Our target is a DUF982 domain-containing protein from Pseudomonadota, or possibly one domain of it. The site is an arginine-rich helix and the largely hydrophobic stretch that follows it, with a strand alongside.

Here is the target sequence: MIEIIWGKPLSFVMSPEGDVQQFSTIEQVKYWLLKRWPIADEARLTALKQVEAAMDCLVPVGVARRAFTAAARSAGFVPEDLVGYTARRAVEQPVGCA

The binder is a nanobody, and it starts out like this: QVQLVETGGGLVQPGGSLRLSCTASGFTSEEDFDNWVRQAPGKGLEWLSRINYAGNNIKYADSVKGRFTISRDNAKNTLYLQMNSLQPDDTAVYFCARESLDDGESGDLEISWGQGTQVTVSS

Computed backbone of the complex, before any changes:
């Protein structure tokens, strides 16, 4: 199976113990939405639909990324930058490669 | 671009209460999530709570659930953290942080941080 790299990996804290999951491919994201998602809400369903559409080249990967990020935030996942060790980060300049 | 400023920190005795405020200047998106995070001396960041713009998606860390309450007043562009039953191990610098979703096609999150306010719980 060919995994589609969807840009900068998205990283969220998945447990109270601070376990971080990095999401690097669209296939990995689909697996989690289908098999390991903690809730069943509209954001999850929308993310799964957009991820599948992106895998079929019907929508841009960014659409799927936005939908997945919204689903993760709705499910209560916290971005790694907020719960990580030691890193205090200023707002970084966006990557401007297109 | 948003600027966040925390106020309300100080010295309290164990069992006491404080309310922290975080006032935002600049544009606020309805897709933003606001967070409270703390850093105890010599420790890493500890996430405490988050709230979405609408105020209907709230989460707490287990360490503060039941003692801390996050809220917001969108008319004043202000985020609050009511802290009750404070203990010495709550001593830390408390930061507000805003999660903004990139409006473009990237789907990336951007984090804006306040300067922090010191809370010291000591008898």

Every structure and binding change here comes from computer prediction, not from experiment. Numbering runs sequentially along each chain, with no antibody scheme, and all substitutions are in the binder.

At the outset, the binder's CDR3 lies along the helix, where Glu99 forms a salt bridge with target Arg73. CDR1 and CDR2 also reach that arginine, while framework residues Trp47 and Trp113 rest against target Leu82. This design is our initial running best.

We begin with p.Phe33Gln + p.Glu105His + p.Leu109Asp, which is predicted to destabilize the complex. Phe33 in CDR1 lies against target Arg73. In CDR3, Glu105 only grazes the surface, while Leu109 covers target Phe12, Thr69, Arg73 and Pro79. The mutant has no reliable pose, but making two hydrophobic contact residues polar is a plausible cause.

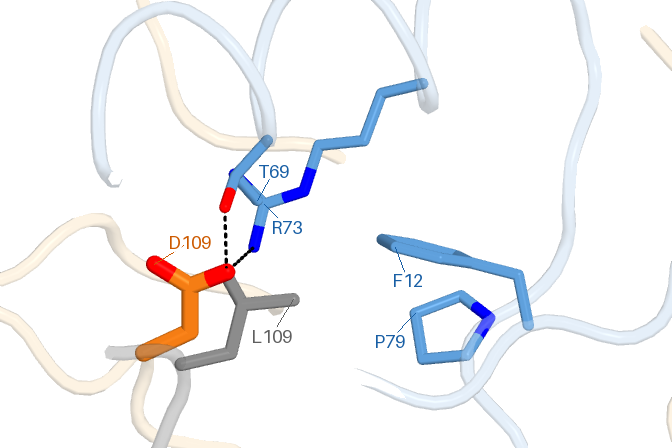
Here is p.Leu109Asp, with the old side chain gray, the new one orange, and target Phe12, Thr69, Arg73 and Pro79 blue. These views use one predicted model apiece and draw its polar contacts as dashes; some don't hold up in repeat predictions, and the text doesn't count them.

Next, p.Ile111Arg is expected to hurt. This CDR3 isoleucine brushes target Asp81 and Leu82. You might imagine arginine pairing with the aspartate, but no dependable arrangement emerges. Perhaps a long, charged side chain fits poorly beside the leucine.

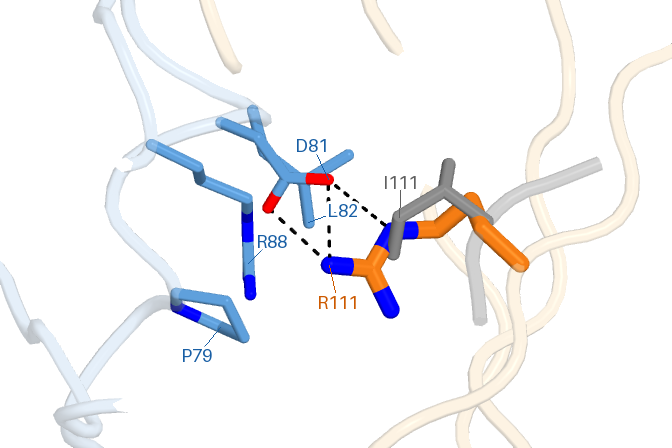
This is p.Ile111Arg, with target Pro79, Asp81, Leu82 and Arg88.

With p.Lys59Arg + p.Glu105Asp + p.Asp108Glu, the prediction is essentially unchanged. Position 59 in CDR2 trades its hydrogen bond to target Gly76 for simple contact, and Asp105 stays peripheral. Glu108 in CDR3 keeps the salt bridge to target Arg65 and loses the one to Lys8. Every charge is conserved, which may explain the tie.

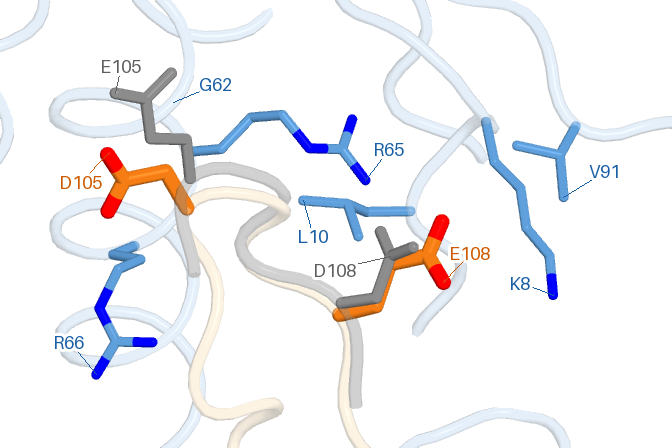
We see p.Asp108Glu + p.Glu105Asp near target Lys8, Gly62, Arg65 and Arg66.

The calculation is likewise neutral on p.Gly107Pro + p.Leu109Phe. In CDR3, Pro107 meets target Gly62, Arg65 and Arg66, and its backbone hydrogen bond moves from Thr69 to Arg65. Phe109 additionally reaches target Leu10. Binder Ser106 loses a hydrogen bond, however, so the changes may cancel.

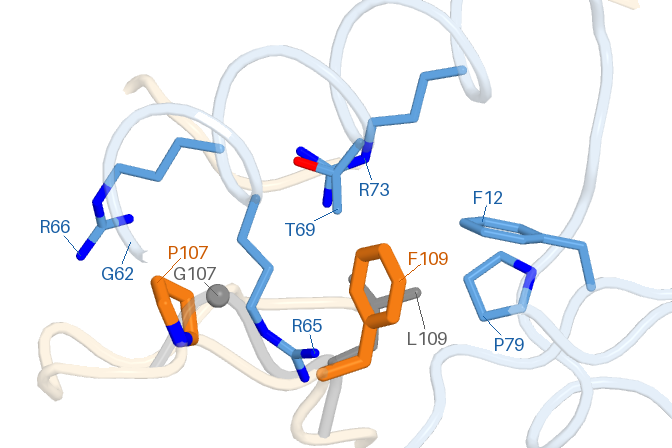
This view shows p.Leu109Phe + p.Gly107Pro with target Phe12, Arg65, Thr69 and Pro79.

The mutant p.Asp108Phe + p.Leu109Ile + p.Glu110Val brings no appreciable predicted change. Phe108 replaces salt bridges with packing against target Lys8, Leu10 and Arg65, Ile109 keeps the leucine's partners, and position 110 still makes no lasting contact. The charge at 108 thus seems dispensable. The starting design remains the running best.

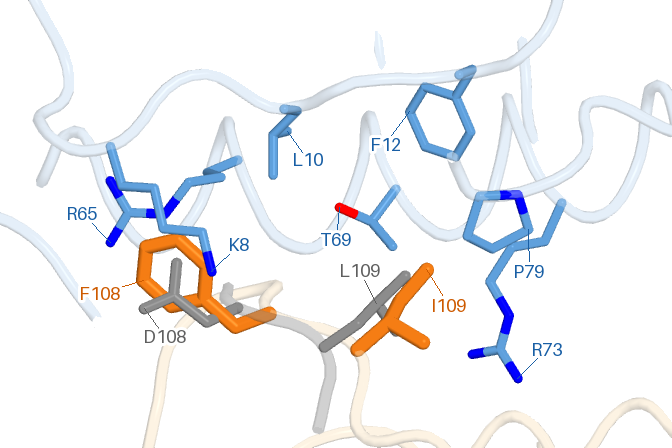
Here are p.Leu109Ile + p.Asp108Phe beside target Lys8, Leu10, Phe12 and Arg65.

For p.Asn35Met + p.Glu99Asp, we get a predicted loss. Asn35 in CDR1 touches target Leu82, and Glu99 contacts target Arg73, Pro79 and Leu82. Aspartate may be too short, or methionine may crowd its neighbors. Without a trustworthy pose, we cannot say.

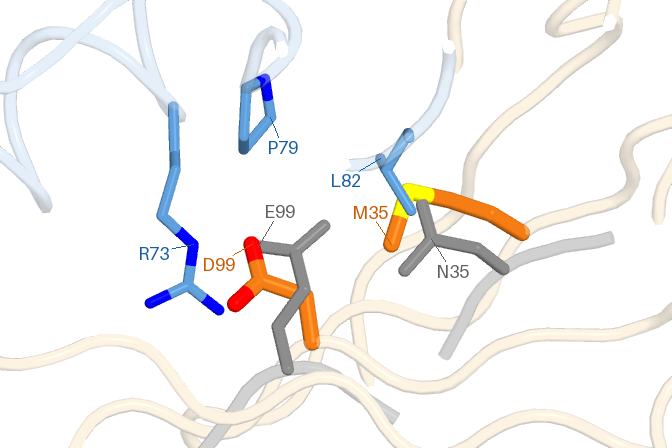
Target Arg73, Pro79 and Leu82 are drawn around p.Glu99Asp + p.Asn35Met.

Now p.Glu99Trp + p.Leu101Pro + p.Gly104Thr, all in CDR3, is predicted to stabilize the complex. Trp99 gives up the salt bridge and spreads across target Phe12, Ala72, Arg73 and Pro79. Position 101 moves from target Arg66 and Thr69 to Arg73, and Thr104 gains a backbone hydrogen bond to target Arg66. Burying nonpolar surface apparently outweighs the lost polar contacts. All three substitutions enter the running best.

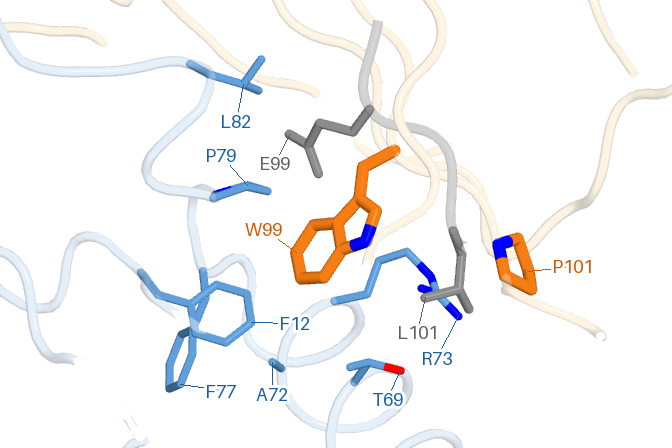
This is p.Glu99Trp + p.Leu101Pro, with target Phe12, Ala72, Arg73 and Pro79.

On that background, p.Asn35Thr + p.Glu105Leu + p.Ile111Tyr is strongly disfavored by the calculation. Asn35 borders target Leu82, Glu105 skims the helix, and Ile111 by now sits against target Pro79, Asp81 and Leu82. Tyrosine could be too bulky there, but the mutant cannot be placed with confidence, and no single substitution can be blamed.

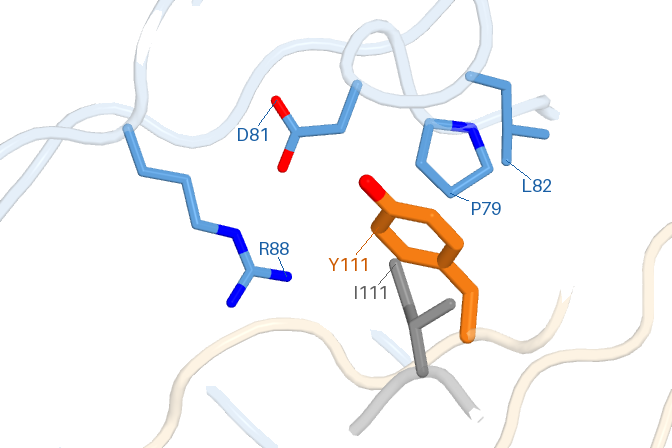
We see p.Ile111Tyr alongside target Pro79, Asp81, Leu82 and Arg88.

The pair p.Asn35His + p.Glu105Leu gives a large predicted gain. His35 keeps target Leu82 and adds Val78, while Leu105 settles against target Val63. Both seem to extend coverage of hydrophobic surface, and both join the running best. Since the previous mutant also carries Leu105, its trouble probably lies with Thr35 or Tyr111.

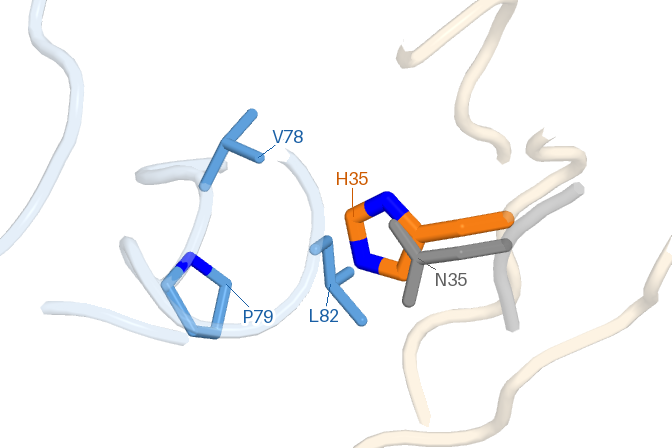
Here is p.Asn35His with target Val78, Pro79 and Leu82.

Taken alone, p.Asp108Glu is expected to help, and it is carried forward. Asp108 pairs with target Arg65, yet Glu108 has no persistent partner. Binder Gly107 takes over from Ser106 in hydrogen bonding to that arginine, and some other contacts disappear. The contacts do not explain this gain, and the same substitution is part of a neutral mutant earlier.

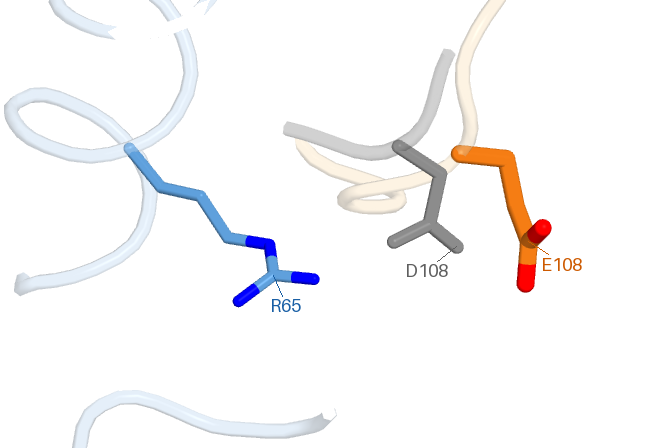
This view shows p.Asp108Glu and target Arg65.

The reversion p.Trp99Glu is predicted to destabilize the complex. Glutamate recovers its salt bridge to target Arg73 but leaves Phe12, Thr69 and Ala72. The binder shifts, and its Glu31 loses a salt bridge to the same arginine. This isolates position 99, and suggests that broad aromatic contact is worth more here than the charge pair.

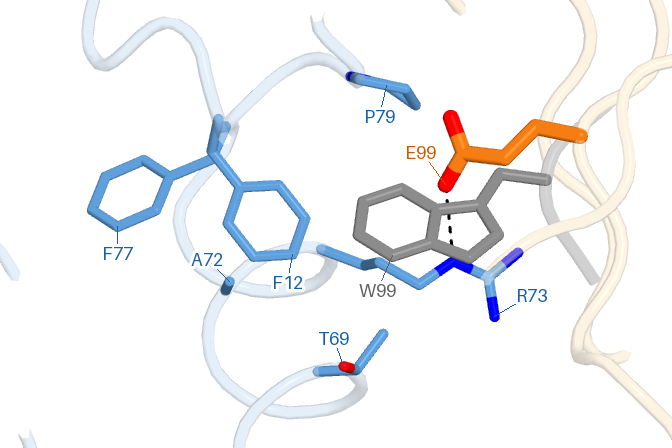
Target Phe12, Thr69, Ala72, Arg73 and Pro79 surround p.Trp99Glu.

A large predicted loss follows p.Arg50Ser + p.Lys59Met + p.Thr104Arg. In the running best, Arg50 of CDR2 hydrogen bonds to the backbone of target Gly76, Lys59 just reaches target Pro16, and Thr104 bonds to target Arg66. The mutant's pose is uncertain. Removing Arg50 and bringing positive charge toward Arg66 are both reasonable suspects.

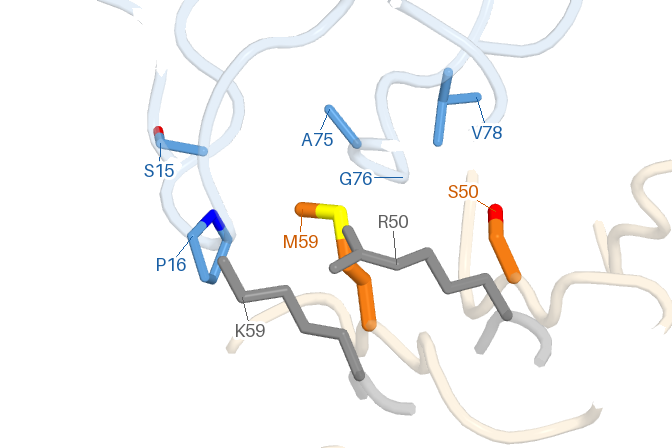
Here are p.Lys59Met + p.Arg50Ser near target Pro16, Ala75, Gly76 and Val78.

The mutant p.Trp99Glu + p.Thr104Ser is disfavored by the calculation. Glu99 again exchanges broad packing for a salt bridge, and Ser104 loses the backbone hydrogen bond to target Arg66. The outcome resembles the reversion alone, so serine seems to add little cost.

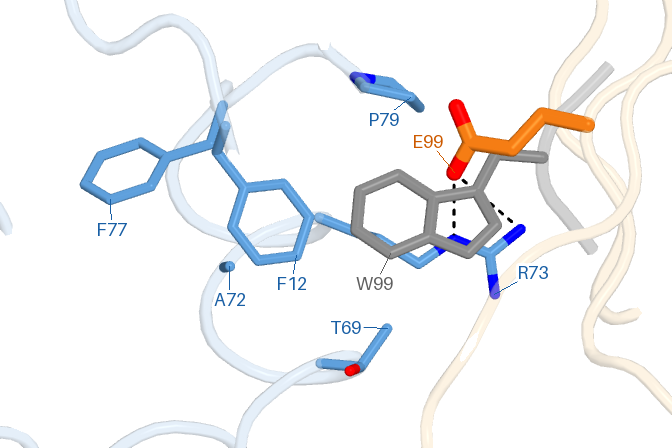
We see p.Trp99Glu with target Phe12, Ala72, Arg73 and Pro79.

Then p.Phe33Tyr + p.Leu109Arg is expected to hurt considerably. Phe33 rests on target Arg73 and Gly76, and Leu109 on target Thr69 and Pro79. No convincing pose results. Position 109 accepts phenylalanine and isoleucine in earlier mutants, whereas both mutants with a charge there lose ground. Both also alter Phe33, though, so we cannot separate the two positions.

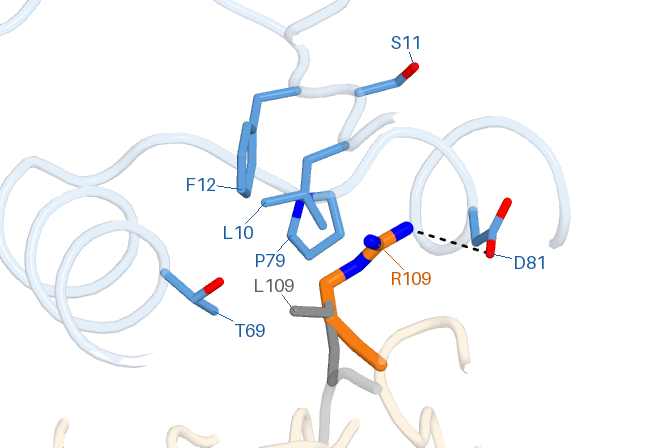
This is p.Leu109Arg among target Leu10, Phe12, Thr69, Pro79 and Asp81.

The double reversion p.Trp99Glu + p.Leu105Glu is predicted to destabilize the complex greatly. The binder shifts and the tryptophan's broad contact goes, while Glu105 keeps target Gly62 and Arg66 but loses Val63. The drop exceeds that for reverting position 99 alone, which supports a hydrophobic contribution from Leu105.

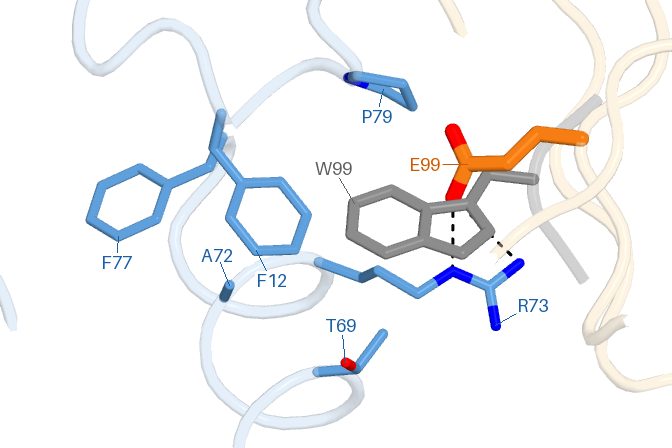
This view shows p.Trp99Glu beside target Phe12, Thr69, Arg73 and Pro79.

The calculation strongly disfavors p.Arg50His. Histidine still touches target Gly76 but no longer hydrogen bonds to its backbone, and binder Trp99 loses contact with target Thr69. Arginine's length probably lets it donate a bond at the helix's end that histidine cannot reach.

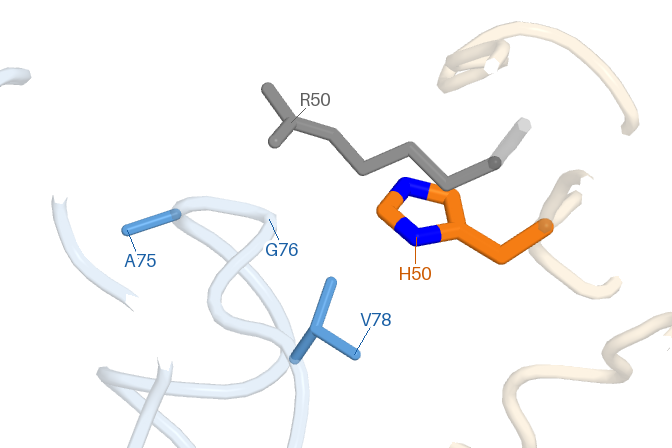
Target Ala75, Gly76 and Val78 appear with p.Arg50His.

For p.Ser100His + p.Thr104Ser, the predicted loss is large. Ser100 in CDR3 makes only glancing contact with target Arg73, and the mutant has no reliable pose. Because Ser104 seems to cost little in the earlier mutant, suspicion falls on histidine, which may crowd the loop.

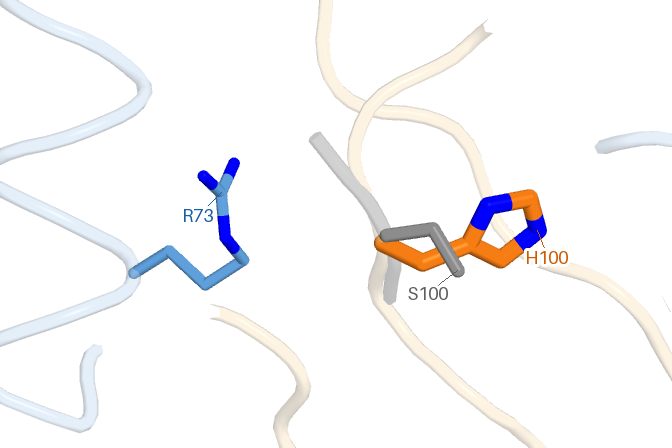
Here is p.Ser100His, laid onto the earlier design's pose, with target Arg73.

The combination p.Trp99Glu + p.Thr104Gly is expected to hurt badly. Glu99 makes its familiar trade and the binder shifts, yet Gly104 keeps the backbone hydrogen bond to target Arg66. The contacts leave the extra loss unexplained, although glycine might make the loop too flexible.

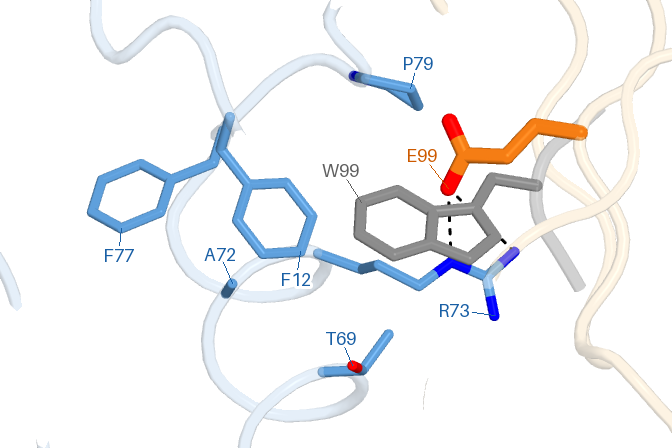
We see p.Trp99Glu near target Phe12, Arg73, Phe77 and Pro79.

With p.Pro101Trp, the complex is predicted to be much less stable. Pro101 nestles against target Arg73, and the mutant cannot be positioned with confidence. Tryptophan may collide with the helix, and it also removes proline's restraint on the backbone.

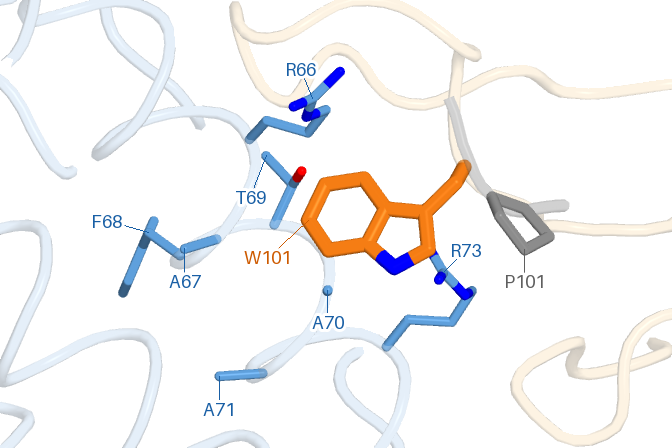
This is p.Pro101Trp, laid onto the earlier design's pose, with target Arg66, Thr69, Ala70 and Arg73.

So the overall best design carries p.Asn35His + p.Glu99Trp + p.Leu101Pro + p.Gly104Thr + p.Glu105Leu + p.Asp108Glu. It shows a large predicted gain over the start, with a confidently modelled interface.

Its sequence is: QVQLVETGGGLVQPGGSLRLSCTASGFTSEEDFDHWVRQAPGKGLEWLSRINYAGNNIKYADSVKGRFTISRDNAKNTLYLQMNSLQPDDTAVYFCARWSPDDTLSGELEISWGQGTQVTVSS

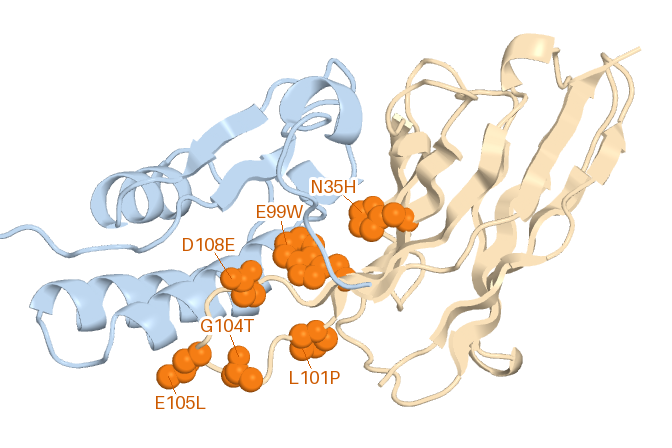
Here is the whole final complex, with the target pale blue, the binder pale orange, and side chains that differ from the start as orange spheres.

What does this target want from a binder? Despite its arginines, the predictions favor covering the helix with nonpolar side chains over supplying acids at binder positions 99 and 105. The clearest preferences are tryptophan at 99, spanning target Phe12, Thr69, Ala72, Arg73 and Pro79, and arginine at 50, reaching the backbone of target Gly76. Leucine at 105, against target Val63, is also supported. Glutamate at 108 is favored in this background for reasons that remain unclear.

The binder's His35, Pro101 and Thr104 belong to favored combinations, so their individual credit is less certain. Around them, the modelled interface has binder Glu31 and Phe33 on target Arg73, hydrophobic Leu109 and Ile111 on target Pro79, and framework Trp47 and Trp113 on target Leu82. Binder Leu45 adds a backbone hydrogen bond to target Gly84.

As for what to avoid in the binder, the predictions argue against shortening Arg50, putting arginine at 111, or putting tryptophan at 101. More tentatively, they disfavor charge at 109, a more polar residue at 33, bulk at 100 and glycine at 104.